Designing a minibinder against an anti-sigma factor antagonist

An arginine stands at one edge of a largely hydrophobic patch on our target, the anti-sigma factor antagonist from Sphingobacteriales bacterium UPWRP_1. A 73-residue minibinder faces this patch, mainly with its first and third helices. Every structure and outcome here is computed, and none is measured.

The target sequence is: MQLQLKNLNNTTALMHLHGSLIEQYHLPDVLTKVASNTTPQTINFIIDLQHITGINSSGLNLLLQVLTKTRNAGGETILINLPPTLHNLLIVTKLNSIFTIAHSLEQAIEMLGQTTHIQ

The starting binder is: MNFSIEELKKFARNFIEFLIEDEGVDPYELRDAFEPFREVEKSDEEDDETIREILELFSRLVELFIRSWRRRR

Structure prediction before any mutation:
């Protein structure tokens, strides 16, 4: 599994996950890399799953850990570009009720603007 | 990307551990959700009823997760 992280602005990071979210990844190392490449002001994460080729229980645990971290900071985690089989899994397990899912990066950015309005 | 019944059982176990260790859900509250899953976990059956029971467990686990979020606020 490969992870690329890019800061879109002061509060939001985009995370690209490539390959397989299977038992070979190390969750503490991934969480450390996220913390090292973000700031205390980074409260929102957009996770791009377009290039994920496989996922198991450990991979879903990674998504849950990111969700908990961002929620505890007062932000949002948004999943984009889900492969159809992963999307169906989230629906049948009802996990789609705790993850926010968008169809595209553009939609995810729009959703965060509505959630984090500074007016 | 296909999830077998075995992978669903693994994820249910991992989600339960996540609720206890990371969300701080009281194991006592999880006990009622665990009882039916324990019997399903022992089963070698791969039929629609077994799948339905596992998905029902996930529904209860998601509810406990949401409740935990409310308590921490």
């Amino acid at each position: 599994m490969q992870l690329q992280l890019k800061n879109l602005n002061n509060t939001t990071a985009l995370m690209h996950l490539h390959g397989s979210l299977i038992e070979q990844y190390h969750l503490p190392d991934v969480l450390t890399k996220v913390a090292s490449n973000t700031t205390p002001q980074t409260i929102n994460f957009i996770i791009d799953l377009q290039h994920i080729t496989g996922i198991n229980s450990s991979g879903l645990n990674l998504l849950l850990q990111v969700l908990t971290k961002t929620r505890n900071a007062g932000g949002e985690t948004i999943l984009i570009n889900l492969p159809p089989t992963l999307h169906n899994l989230l629906i049948v397990t009802k996990l789609n009720s705790i993850f926010t899912i968008a169809h595209s990066l553009e939609q995810a950015i729009e959703m965060l603007g509505q959630t984090t309005h500074i007016q | 990307m296909n999830f077998s019944i075995e992978e669903l059982k693994k994820f249910a176990r991992n989600f339960i551990e996540f609720l206890i260790e990371d969300e701080g859900v009281d194991p006592y509250e999880l006990r009622d959700a665990f009882e039916p899953f324990r019997e399903v976990e022992k089963s070698d059956e791969e039929d629609d009823e077994t799948i339905r029971e596992i998905l029902e467990l996930f529904s209860r686990l998601v509810e406990l997760f949401i409740r935990s979020w409310r308590r921490r606020r």

Substitutions always belong to the binder. Each design is made from the baseline, the best so far, and compared with it.

How do E7K, F58L and V62W affect the bound state? E7 grazes target N56 and S57, F58 rests on T93, and V62 on K94. The complex is predicted to be greatly destabilised. No reliable pose emerges, and the blame cannot be divided among the three.

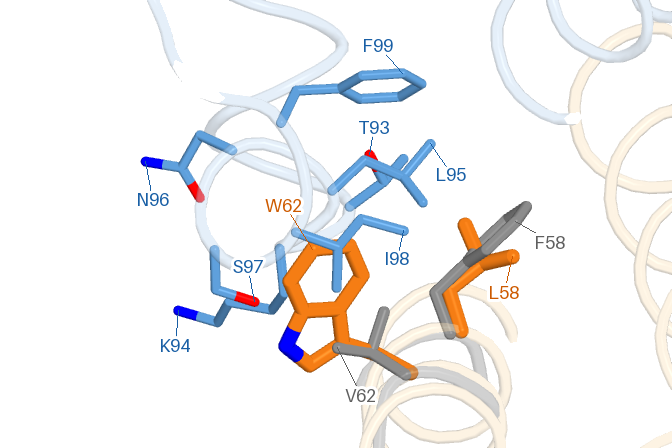
V62W and F58L overlaid on the earlier pose near target T93, K94 and L95, with old side chains gray, new ones orange and the target blue. Throughout, dashed lines are the polar contacts of just the one model drawn; the description keeps to bonds found in a majority of the models.

F18 lies against target L64 and Q65. Does F18S match the baseline? No, predicted binding falls short. The placement becomes uncertain, probably because small, polar serine covers L64 poorly.

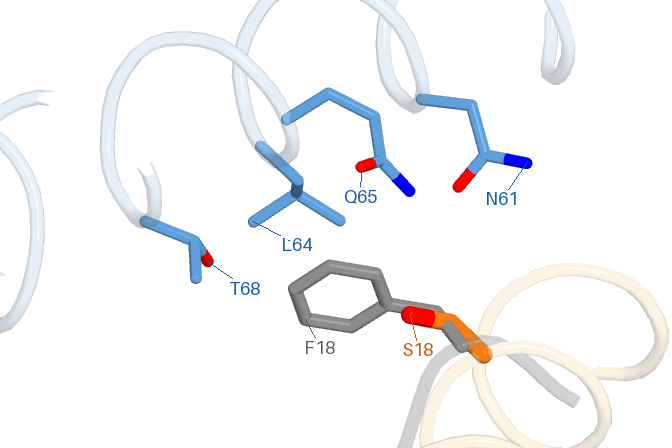
F18S overlaid on the earlier pose beside target L64 and Q65.

Is V62Y, which replaces the valine against target K94, favourable? No, it is predicted to be unfavourable. The binder finds no dependable pose, suggesting that this part of helix 3 lacks room for a large ring.

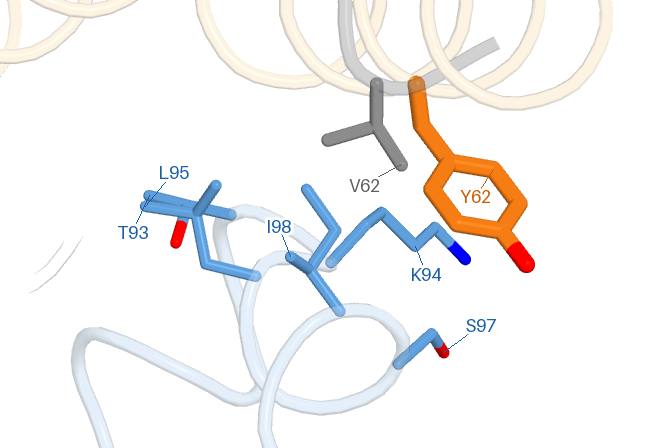
V62Y near target T93, K94 and I98.

Which way, if any, does F15N move binding, given that F15 packs against target L64 and L95? Sharply downward, in the prediction. No convincing complex forms, likely because a polar amide is a poor partner for two leucines.

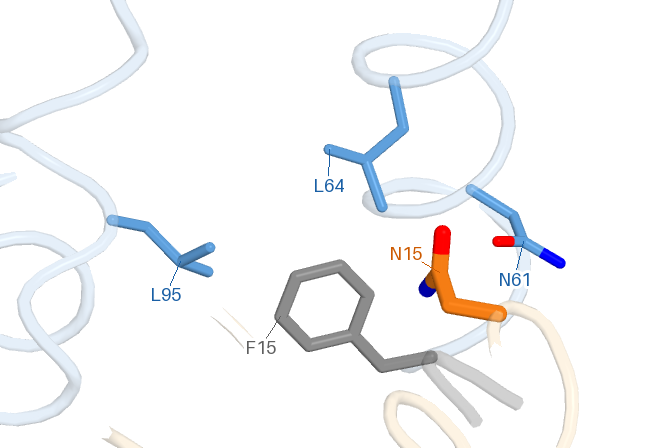
F15N overlaid on the earlier pose near target L64 and L95.

What does R73G do to the bound state, when R73 only brushes target R71? The modelled stability is essentially unaltered. Glycine makes no lasting contact, and binder E23 gains a salt bridge to R71. The terminal side chain seems dispensable.

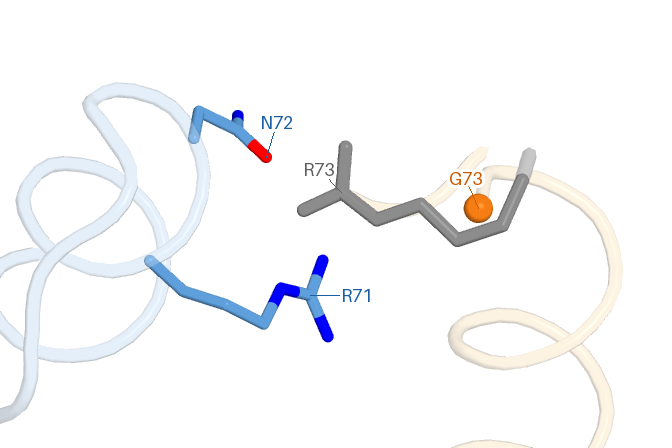
R73G beside target R71 and N72.

D22 hydrogen-bonds to target Q65. Is D22Y at least as good as the baseline? It roughly matches it in predicted binding, so the baseline stays. Tyrosine packs on Q65, binder N14 gains packing on S57, and M1 leaves T85. Packing may compensate for the hydrogen bond.

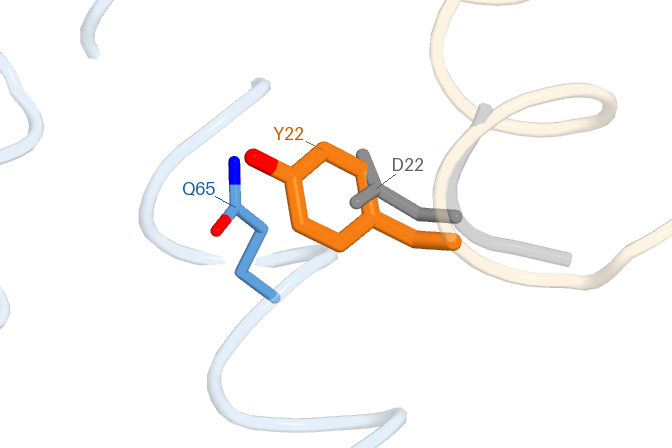
D22Y beside target Q65.

Do F11W, E23K and F65A favour binding? F11 covers target S57, L60 and L95, E23 hydrogen-bonds to T68, and F65 touches I98. The set is predicted to be strongly unfavourable, leaving no trustworthy pose. Crowding at 11, positive charge near target R71 and lost packing at 65 are all plausible causes.

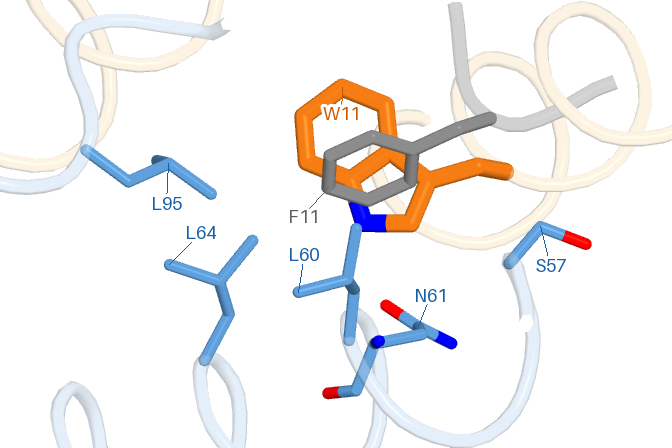
F11W among target S57, L60 and L95.

Where do F3M, F15W and W69E take binding? F3 touches target I55, N56, L60 and L89, F15 touches L64 and L95, and W69 lies on R71. Predicted binding stays about level, and the baseline stands. M3 trades I55 for S57, W15 adds I98, and E69 forms a salt bridge with R71, while binder L55 loses T93. Gains and losses may cancel.

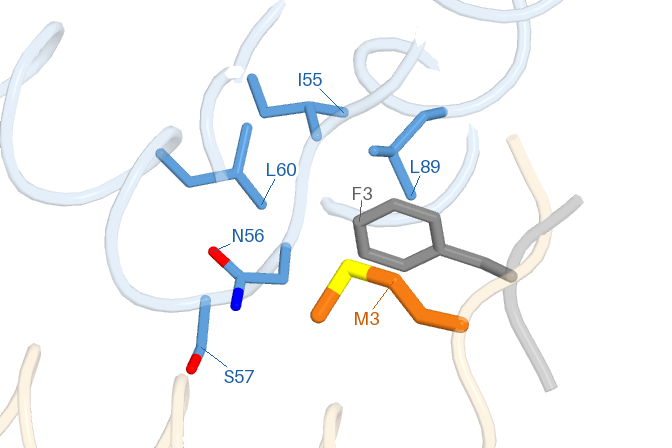
F3M near target I55, N56, S57, L60 and L89.

What happens to the bound state when F3M, at the phenylalanine by target I55 and L89, is paired with F58W, at the one on T93? It is predicted to be destabilised, and the pose is unresolved. Since M3 was tolerated in other company, suspicion falls on the bulky tryptophan, though it is not tested alone.

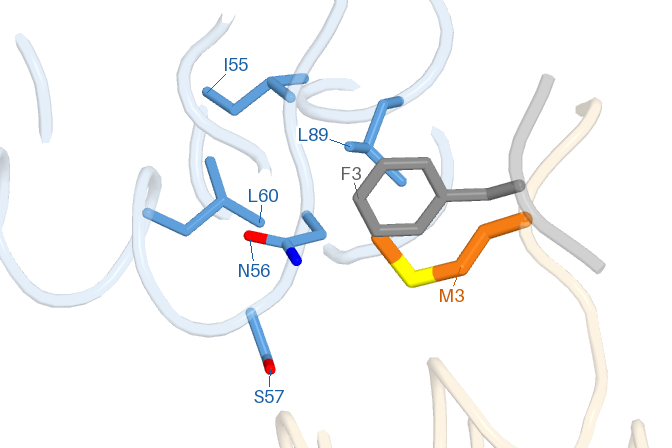
F3M with target I55, L60 and L89.

F65 packs on target I98. Does F65E hold its own against the baseline? Yes, it surpasses it in predicted binding and becomes the new baseline. Glutamate keeps the I98 contact and adds a salt bridge to R71. Its methylenes probably supply enough packing while its carboxylate meets the arginine's charge.

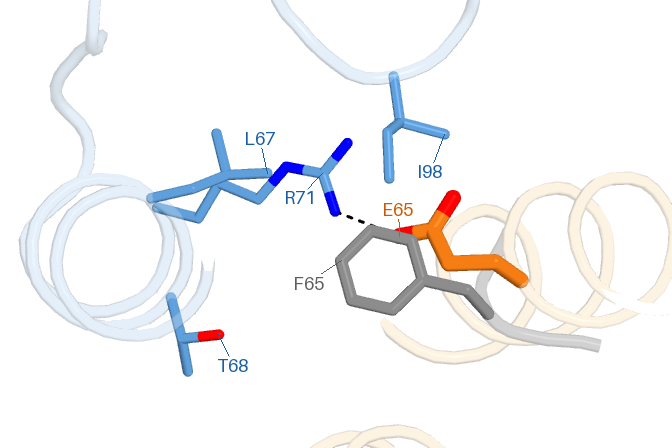
F65E near target R71 and I98.

Are E7Q, K10E and E35R favourable together? E7 packs on target N56 and hydrogen-bonds to the S57 backbone, K10 skims S57, and E35 has no regular target contact. Yes, they are predicted to be favourable, and all are carried forward. Q7 lets go of the target, E10 still skims S57, R35 stays clear, and binder N14 gains packing on S57. These contacts do not readily explain the improvement.

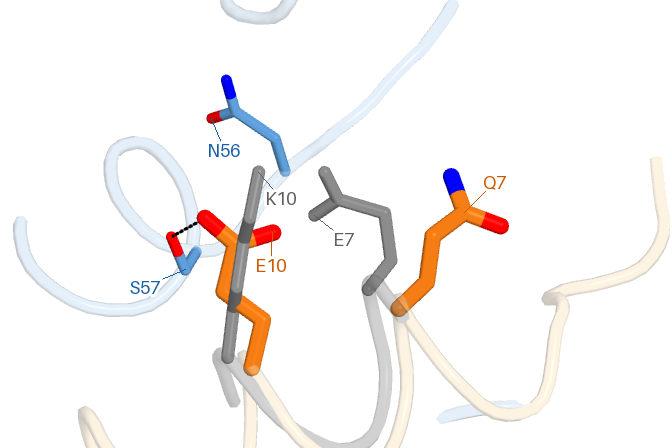
E7Q and K10E near target N56 and S57.

In which direction do F18M and F58Y move binding, with F18 now on target L64 and F58 on T93? The prediction moves steeply downward. M18 touches L64 and T68, Y58 stays on T93, and binder V62 gains I98. However, N14 leaves S57, D22 loses its hydrogen bond to Q65, and E23 its salt bridge to R71. Those losses may matter, but neither substitution can be singled out.

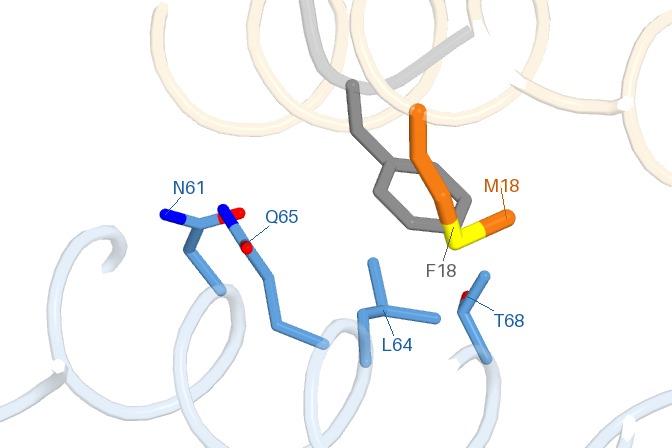
F18M near target L64, Q65 and T68.

How does the bound state respond to F3Y, F18V and S59A? F3 sits on target I55 and L89, F18 on L64, and S59 just reaches T93 and K94. The model has it severely destabilised, with no credible pose. A hydroxyl among hydrophobic residues at position 3 could be costly, but the cause is not isolated.

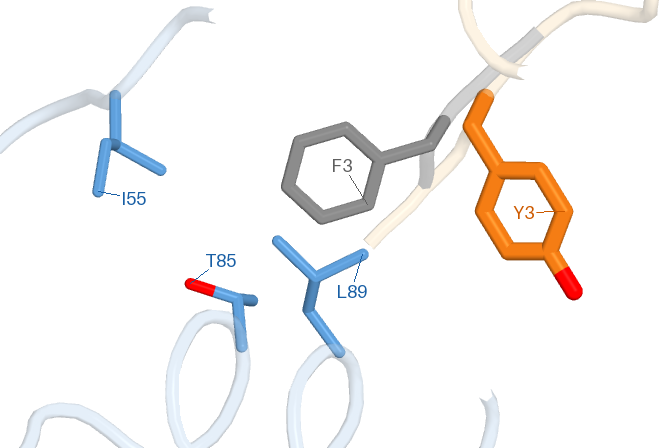
F3Y overlaid on the earlier pose near target I55, T85 and L89.

L8 scarcely reaches target L89, and I66 packs on I98. Does a design with L8Y and I66K clear the bar? Yes, it exceeds the baseline in predicted binding and replaces it. Y8 packs on L89, while K66 lies along S97 and I98 and hydrogen-bonds to S97. Binder E23 trades its R71 salt bridge for a hydrogen bond to T68. Longer reach at either position may account for the gain.

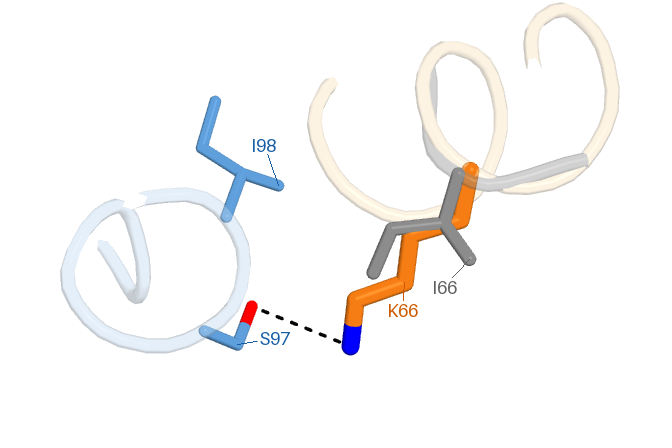
I66K beside target S97 and I98.

Would N14A, F18V and I51L be a favourable change? N14 rests on target S57, F18 on L64, and I51 makes no persistent target contact. Yes, the prediction is favourable, and this becomes the baseline. A14 keeps S57, V18 touches N61, L64 and Q65, and L51 stays off the target. Binder Y8 gains T93, although D22 and E23 lose their hydrogen bonds to Q65 and T68. Smaller nonpolar side chains may let helix 1 settle closer. F18V also appeared in a much poorer design, so its value seems to depend on its partners.

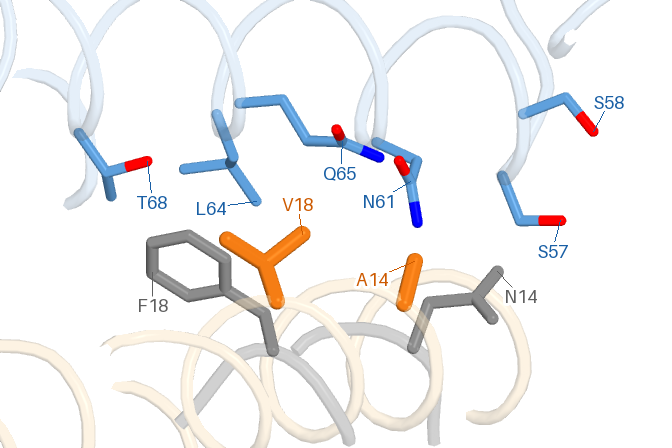
F18V and N14A near target S57, N61, L64 and Q65.

Do M1S and D22M shift binding either way? M1 by now has no stable target contact, and D22 lightly touches target T68 and N72. Predicted binding stays put, as does the baseline. S1 grazes T85 and M22 packs on T68, contacts that seem too peripheral to matter.

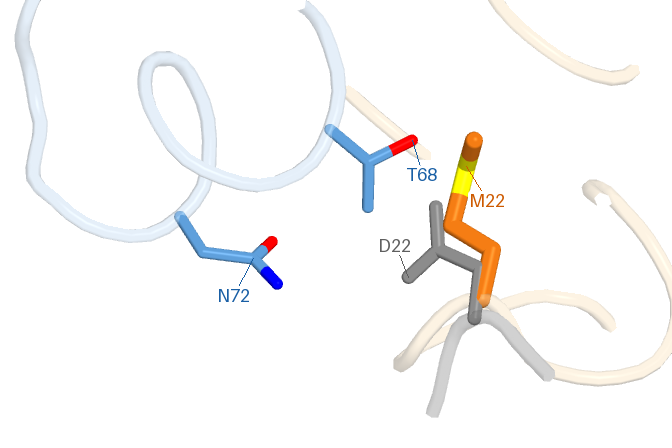
D22M near target T68 and N72.

What is the impact of F15Y, S59W and R72T on the bound state? F15 packs on target L64, L95 and I98, S59 hydrogen-bonds to K94, and R72 to N72. The computed stability is little altered, and none is kept. Y15 retains both leucines but loses I98, and T72 disengages. W59 packs on T93 and K94 and hydrogen-bonds to the V92 backbone, while binder Y8 loses T93 and V62 loses K94. The new contacts may simply offset the lost ones.

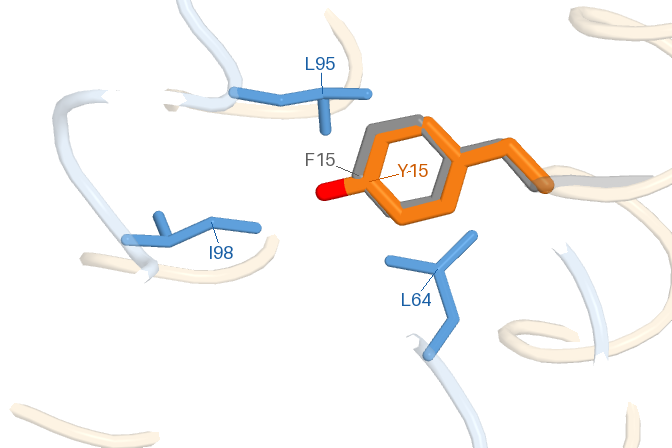
F15Y among target L64, L95 and I98.

The best design carries E7Q, L8Y, K10E, N14A, F18V, E35R, I51L, F65E and I66K. It is predicted to bind far better than the start, with a confidently modelled interface.

Its sequence is: MNFSIEQYKEFARAFIEVLIEDEGVDPYELRDAFRPFREVEKSDEEDDETLREILELFSRLVELEKRSWRRRR

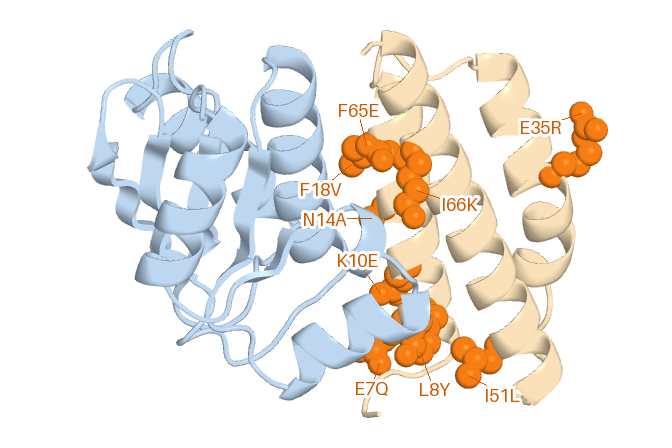
The final complex, with the target pale blue, the binder pale orange and side chains that differ from the start as orange spheres.

For this target, the predictions favour a hydrophobic centre with polar partners at the rim. Binder F3, Y8, F11 and F15 cover target I55, L60, L89, L64 and L95, while F58 and V62 meet T93, K94 and L95. Position 15 appears to need an aromatic ring, with tryptophan and tyrosine tolerated in combinations. Compact, nonpolar A14 and V18 suit the stretch from target S57 to Q65 as part of a set. At the rim, glutamate at 65, facing target R71, is the one gain traced to a single substitution, and lysine at 66 can reach S97 while covering I98.

The predictions argue against asparagine at 15, serine at 18 and large rings at 62. Every design that replaces F11 or F58 also fares worse, always alongside other substitutions, so keeping both is the cautious choice. Positions 1, 22 and 73 appear to leave more freedom.